Side-chain changes in a minibinder against a bacterial DUF937 domain-containing protein

Target sequence: MGILDGLRSSLLGGAAGQAQSPLAASVLGMLGGGGLGSLVGELRQGGLGKIVESWIGTGQNLPVSAEQLQQALGPKVQALAQQHGLSPDAVSQALSQLLPQLIDHLTPNGQLPQGTGAEQGLAALRSKLGI

Starting binder: HHHHHLSAIEVVEDIVFFALFRFIFLGKFSRELFRKDRRRLKRFARRLERESPRLSRKVFDIVRAFDRFAARRSPRTILRIFDAVDRFAAAVNQ

The two are predicted to dock like this:
């Protein structure tokens, strides 16, 4: 079932309650101040260009695996894992579920936001996540 | 703002995704946010009632699964939410 399948798999894998609200806040902070564009660039360099373009576009979102994110964003995954006391696997699993939805919500018209649009979208996402 | 036209399945999945992501990955349960999600589901169910009382009832099944989860946060009550969403999706596709 689409976007819920990853959550289902993570629940069965015993990941429940492993991630922390500070991790989500760090990820959202990473997307502010032009960071969304930088992250898109890193994903493209890591071979995930087609996947990330699908999240920005208005069509269906292609899935990303935790392994693909760990490879493309390895230093960031390791830094977040160390900063938050989580395993790299837990961080990359959280990112694989969260990034498609975050980027989709930040690009509602199929384009990267201009001006204050990104900050408004980030505020809405923080509200949904409780952070 | 993510307010383009969404299918009935997409509306339900969006609400459920953020509610369960908060608990499963962030280790967080907020009664305030969960009541807000619950209220959005109930409002959606009421909107569906004119077009399909059957689909509306399936969304209320999801609300009941949410209530069981709020009373006892466990893998079992989370799985019941997934099952209720699956039944709603199957009903939409009939």
């Amino acid at each position: 079932m689409g976007i819920l399948d990853g959550l289902r798999s993570s629940l069965l894998g015993g990941a429940a309650g492993q991630a922390q609200s500070p991790l989500a806040a760090s990820v959202l902070g990473m997307l502010g101040g032009g960071g969304l564009g930088s992250l898109v660039g890193e994903l493209r360099q890591g071979g995930l260009g087609k996947i990330v373009e699908s999240w920005i576009g208005t069509g269906q979102n292609l899935p990303v695996s935790a392994e693909q994110l760990q490879q493309a964003l390895g230093p960031k995954v390791q830094a977040l894992a160390q900063q938050h006391g989580l395993s790299p696997d837990a961080v990359s699993q959280a990112l694989s579920q969260l990034l498609p939805q975050l980027i989709d919500h930040l690009t509602p018209n199929g384009q990267l936001p201009q001006g204050t649009g990104a900050e408004q979208g980030l505020a809405a996402l923080r509200s949904k996540l409780g952070i | 703002h993510h307010h383009h036209h969404l299918s009935a399945i997409e509306v339900v999945e969006d609400i459920v995704f953020f509610a369960l992501f908060r608990f499963i990955f962030l280790g967080k349960f907020s009664r305030e946010l969960f009541r807000k999600d619950r209220r959005r589901l109930k409002r959606f169910a009421r909107r569906l009632e004119r077009e399909s009382p059957r689909l509306s009832r399936k969304v209320f099944d999801i609300v009941r699964a949410f209530d069981r989860f709020a009373a006892r946060r466990s893998p079992r009550t989370i799985l019941r939410i997934f099952d209720a969403v699956d039944r709603f999706a199957a009903a939409v596709n009939q």

All structures and binding effects described here are inferred by computation, and none has been measured.

1. A89E is predicted to be neutral relative to the starting design. Neither alanine nor glutamate at this position in binder helix 4 makes a steady target contact, and the loss of packing between binder His2 and target His105 has no evident cost. The starting design remains the reference, meaning the best design so far, from which each mutant is made and against which it is judged.

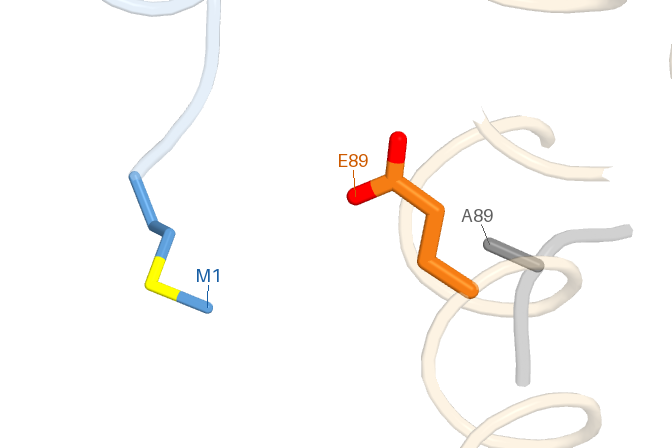
A89E near target Met1, with the old side chain in gray, the new one in orange and the target in blue. In every panel, a dashed line is a polar contact in that particular model; the discussion ignores those that don't recur across predictions.

2. F21L is disfavored by the calculation and is not kept. In the reference, Phe21 of binder helix 1 rests against target Leu7, Gln97, Leu98 and Leu129. The mutant cannot be placed reliably, so its contacts are unknown. Leucine is still hydrophobic, but may be too small to span this patch.

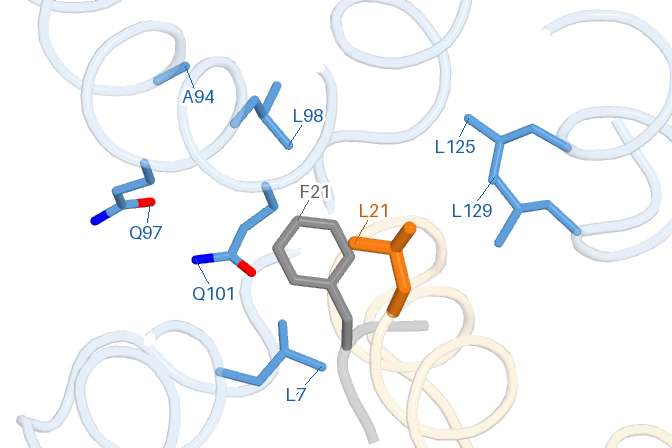
F21L among target residues including Leu7, Gln97, Leu98 and Leu129.

3. I78A is predicted to be advantageous and becomes the reference. Ile78 in binder helix 4 lies against target Leu11, which alanine hardly reaches. Meanwhile, binder Ile24 gains contact with target Leu7 and Leu11. Trimming one side chain may therefore let the target settle more closely against another.

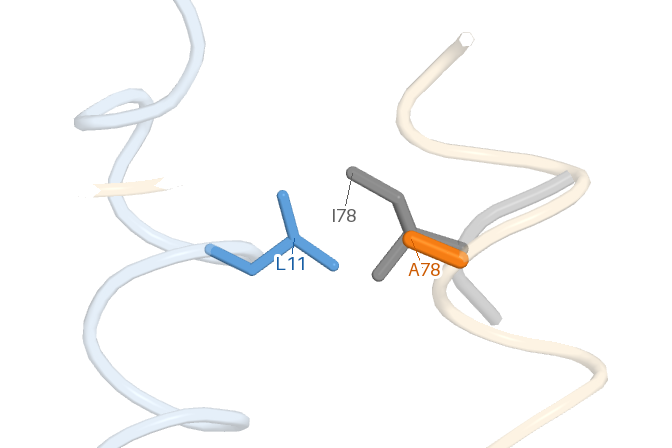
I78A beside target Leu11.

4. F82D is predicted to be severely damaging and is discarded. Phe82 in binder helix 4 covers target Leu4, Leu7, Arg8 and Leu11. Aspartate forms a salt bridge with Arg8 but gives up the leucines, and binder Asp14 loses its polar links to target His105 and Lys128. The new charge pair apparently cannot repay the loss of so much nonpolar packing.

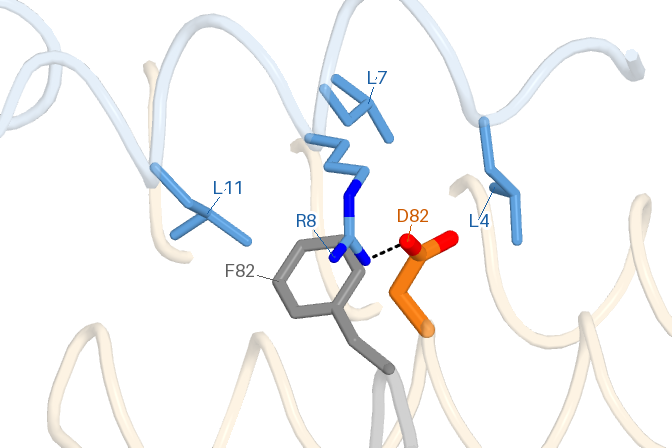
F82D with target Leu4, Leu7, Arg8 and Leu11.

5. L26S scores below the reference and is dropped. Leu26 in binder helix 1 meets target Leu129, whereas serine only skims the target stretch from Gly17 to Ser21. Binder Phe21 also loses Leu129, suggesting that a small polar residue here loosens the hydrophobic cluster around that leucine.

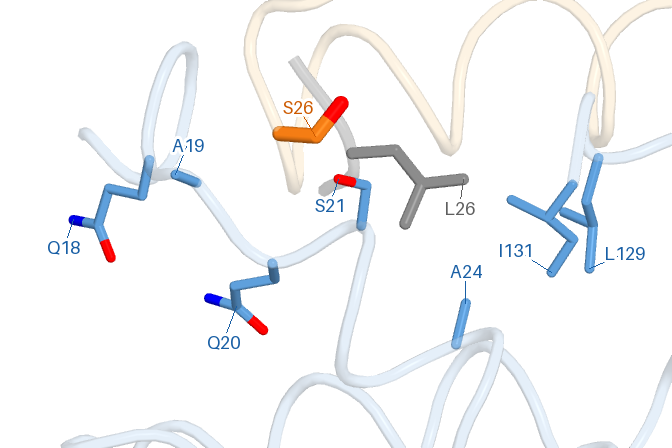
L26S with target residues including Gln20, Ser21, Leu129 and Ile131.

6. F17W is favored by the calculation and joins I78A in the reference. Phe17 in binder helix 1 contacts target Ile3, Leu4, Leu7, Gln97 and Gln101. Tryptophan gives up Gln97 but keeps the nonpolar partners, extends to His105 and Leu125, and hydrogen-bonds to Gln101. Its larger ring carries an NH donor that phenylalanine lacks, which probably suits this partly polar surface. Nearby, binder Phe21, Phe25 and Leu26 gain target Leu102, Leu98 and Ile131, respectively.

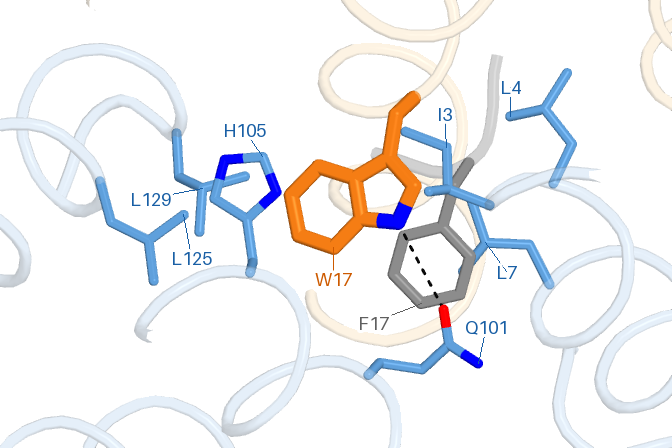
F17W with target residues including Ile3, Leu4, Leu7, Gln101, His105 and Leu125.

7. A89E, now made in the updated reference, is again predicted to be neutral and is not adopted. Binder position 89 still has no lasting target contact with either side chain, which may explain why a charge makes little difference.

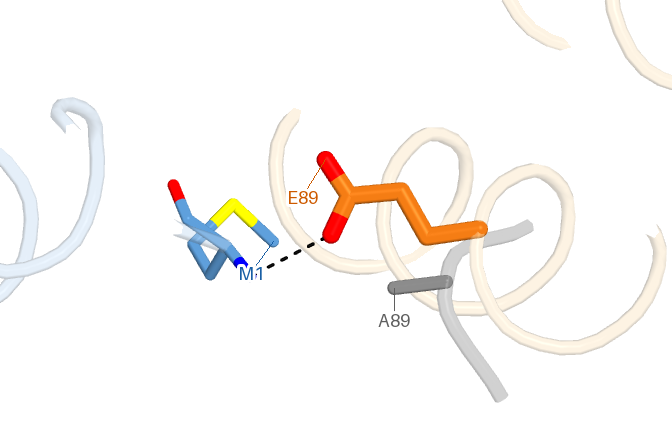
A89E with target Met1.

8. A19V is predicted to be beneficial and is carried forward. Neither alanine nor valine at this site in binder helix 1 steadily engages the target, so the contacts do not explain the gain. Better packing within the binder is one untested possibility.

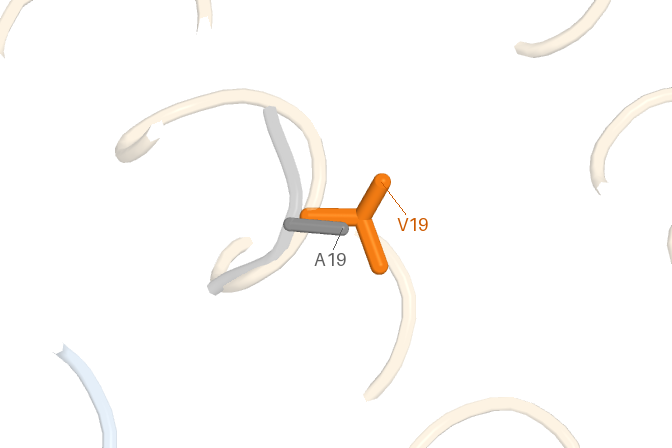
A19V, with no target residue close enough to be drawn.

9. I24F is predicted to be deleterious, so isoleucine stays. Ile24 in binder helix 1 touches target Leu7 and Leu11, while phenylalanine retains only Leu11. Binder Leu20 picks up target Leu7, but binder Phe21, Leu79 and Asp83 lose target Leu7, Leu11 and Arg8, respectively. The bulkier ring seems to disturb the fit of its neighbors.

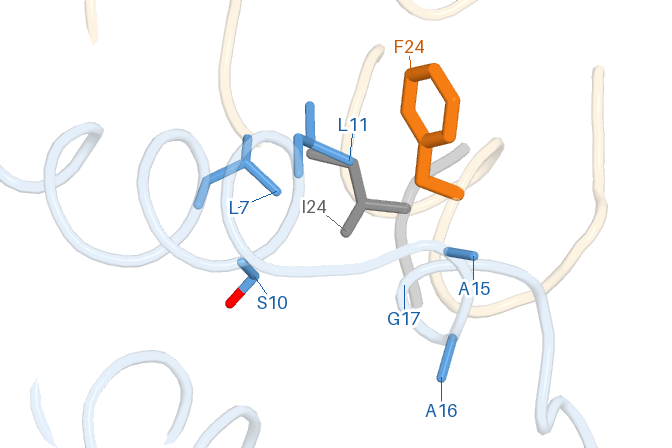
I24F near target Leu7, Ser10, Leu11 and Ala16.

10. F18Y is predicted to be tolerated, leaving the reference unchanged. In binder helix 1, both rings lie against target His105, Leu125, Lys128 and Leu129, and the tyrosine adds a hydrogen bond to His105. Such a bond need not bring a net gain, since its partners may have to give up bonds to water.

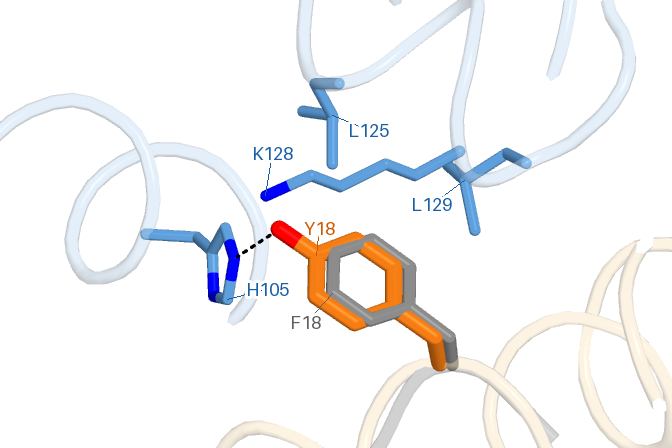
F18Y with target His105, Leu125, Lys128 and Leu129.

11. R22F scores far below the reference and is rejected. Arg22 in binder helix 1 leans on target Leu129 and hydrogen-bonds to the backbone of Lys128. Phenylalanine preserves the Leu129 contact but cannot make the bond, and binder Leu26 loses target Ile131. Lys128 lies near the end of a target helix, where exposed backbone carbonyls plausibly favor a positively charged donor.

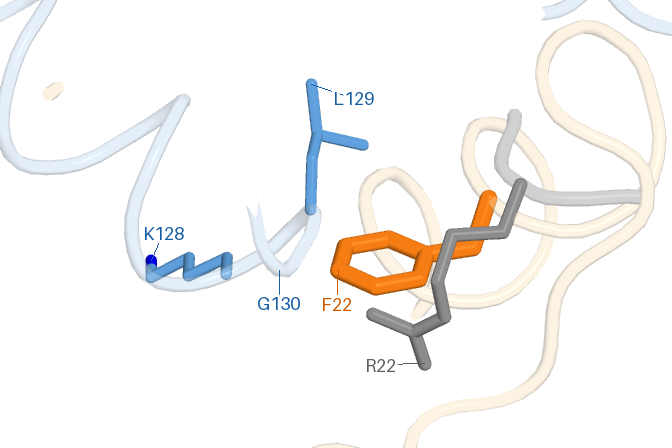
R22F beside target Lys128, Leu129 and Gly130.

12. F18M scores about level with the reference, which keeps Phe18. Methionine reaches the same target residues as the ring: His105, Leu125, Lys128 and Leu129. Together with F18Y, this suggests that a sizable, mostly nonpolar side chain is sufficient here, whether aromatic or not.

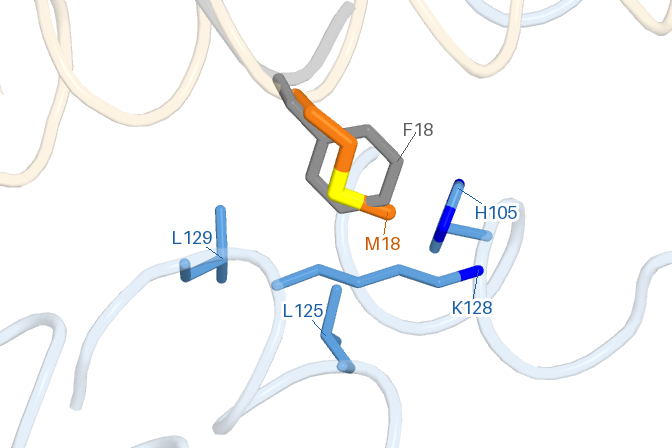
F18M with target His105, Leu125, Lys128 and Leu129.

13. D86T is predicted to be neutral and is not retained. Asp86 in binder helix 4 forms a salt bridge with target Arg8, while threonine has no stable target partner. The bridge may be dispensable because binder Asp83 also pairs with that arginine.

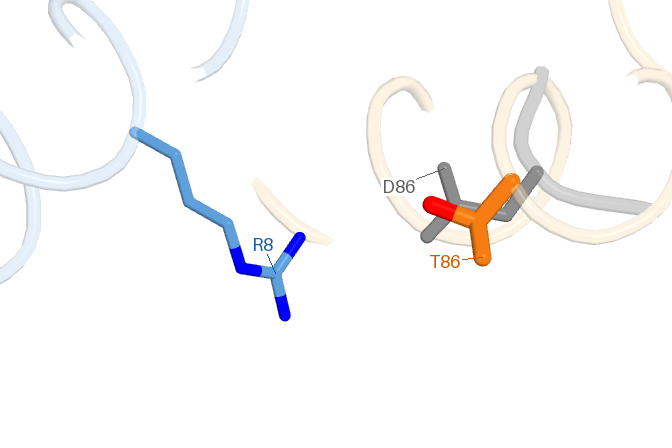
D86T near target Arg8.

14. A78Y is strongly disfavored by the calculation, and alanine remains. Tyrosine presses on target Leu11, which Ala78 only grazes. However, binder Ile24 loses that leucine, and binder Asp83 loses its salt bridge to target Arg8. With both isoleucine and tyrosine scoring below alanine, bulk at position 78 probably holds the target away from other partners.

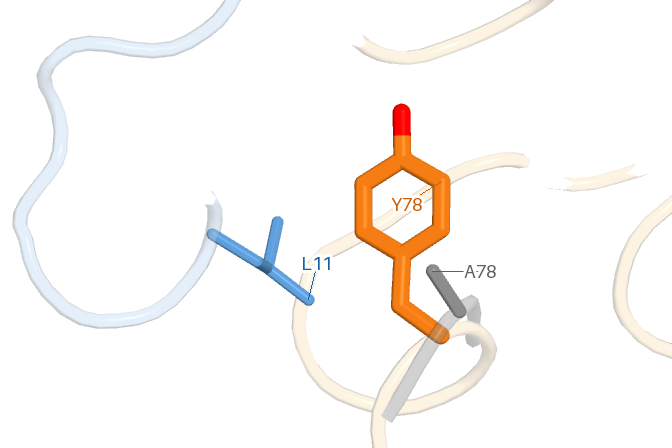
A78Y beside target Leu11.

15. D14I is predicted to be highly deleterious and is set aside. In the reference, Asp14 of binder helix 1 only brushes target Ile3 and His105, and isoleucine brushes Ile3 alone. These faint contacts do not account for so large an effect, although binder Trp17 and Phe21 also lose target Leu125 and Leu102, respectively. In the starting model, Asp14 bonds to target His105 and Lys128, so a negative charge may still suit this region.

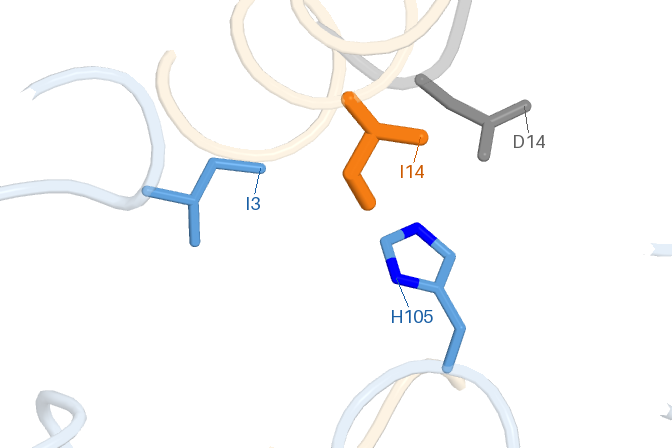
D14I with target Ile3 and His105.

16. L33D is predicted to be damaging and is not kept. Leu33 in binder helix 2 lightly touches the target from Ser127 to Gly130, and aspartate keeps only a glancing contact with Lys128, without a salt bridge. Such marginal contacts explain little. The cost may come from putting a charge where leucine supports the binder's own fold.

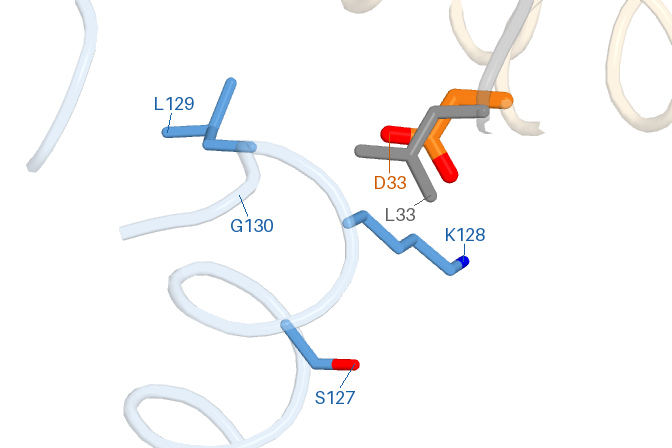
L33D near target Ser127, Lys128, Leu129 and Gly130.

17. H2S is predicted to be tolerated, and the reference stands. His2, in the binder's N-terminal loop, rests on target Pro108 and hydrogen-bonds to its backbone, whereas serine makes no persistent contact. His2 switches partners from one model to another, consistent with a mobile tail that contributes little.

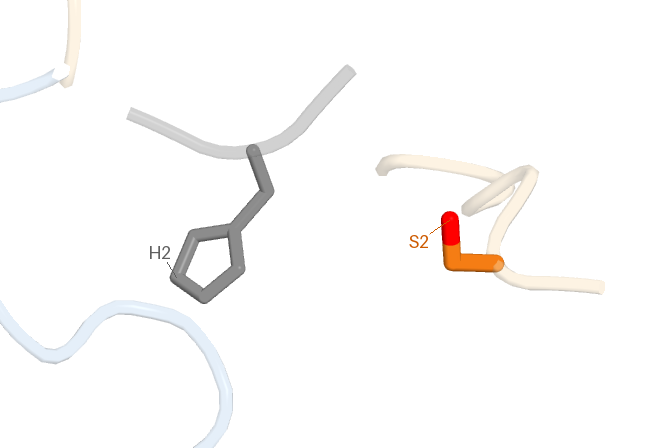
H2S, with the old binder laid onto the new pose and no target residue close enough to be drawn.

The best design overall is F17W+A19V+I78A. It scores far above the starting design in the calculation, and its interface is predicted with confidence.

Final binder: HHHHHLSAIEVVEDIVWFVLFRFIFLGKFSRELFRKDRRRLKRFARRLERESPRLSRKVFDIVRAFDRFAARRSPRTALRIFDAVDRFAAAVNQ

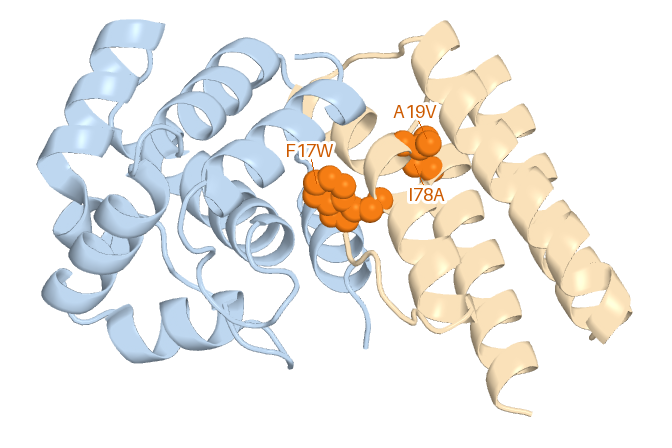
The whole final complex, with the target in pale blue, the binder in pale orange and the side chains of F17W+A19V+I78A as orange spheres.

For this target, the predictions favor a largely hydrophobic face built from binder helices 1 and 4. Binder Trp17 and Phe21 span from target Leu7 to the region of Leu125 and Leu129, with Trp17 also hydrogen-bonding to target Gln101, while binder Phe82 covers target Leu4, Leu7 and Leu11. Around these rings, the binder does best with isoleucine at 24 and leucine at 26, and position 18 accepts phenylalanine, tyrosine or methionine. Binder Phe25 also lies in this face but is untested.

The calculation also favors a small residue at binder position 78, arginine at 22 to bond with the target backbone, and, for less clear reasons, aspartate at 14 and valine at 19. Positions 2, 86 and 89 tolerate the changes tried. The predictions argue against adding bulk at 24 or 78, shrinking Phe21, placing serine at 26 or aspartate at 33 or 82, and exchanging the charges at 14 and 22 for hydrophobic groups.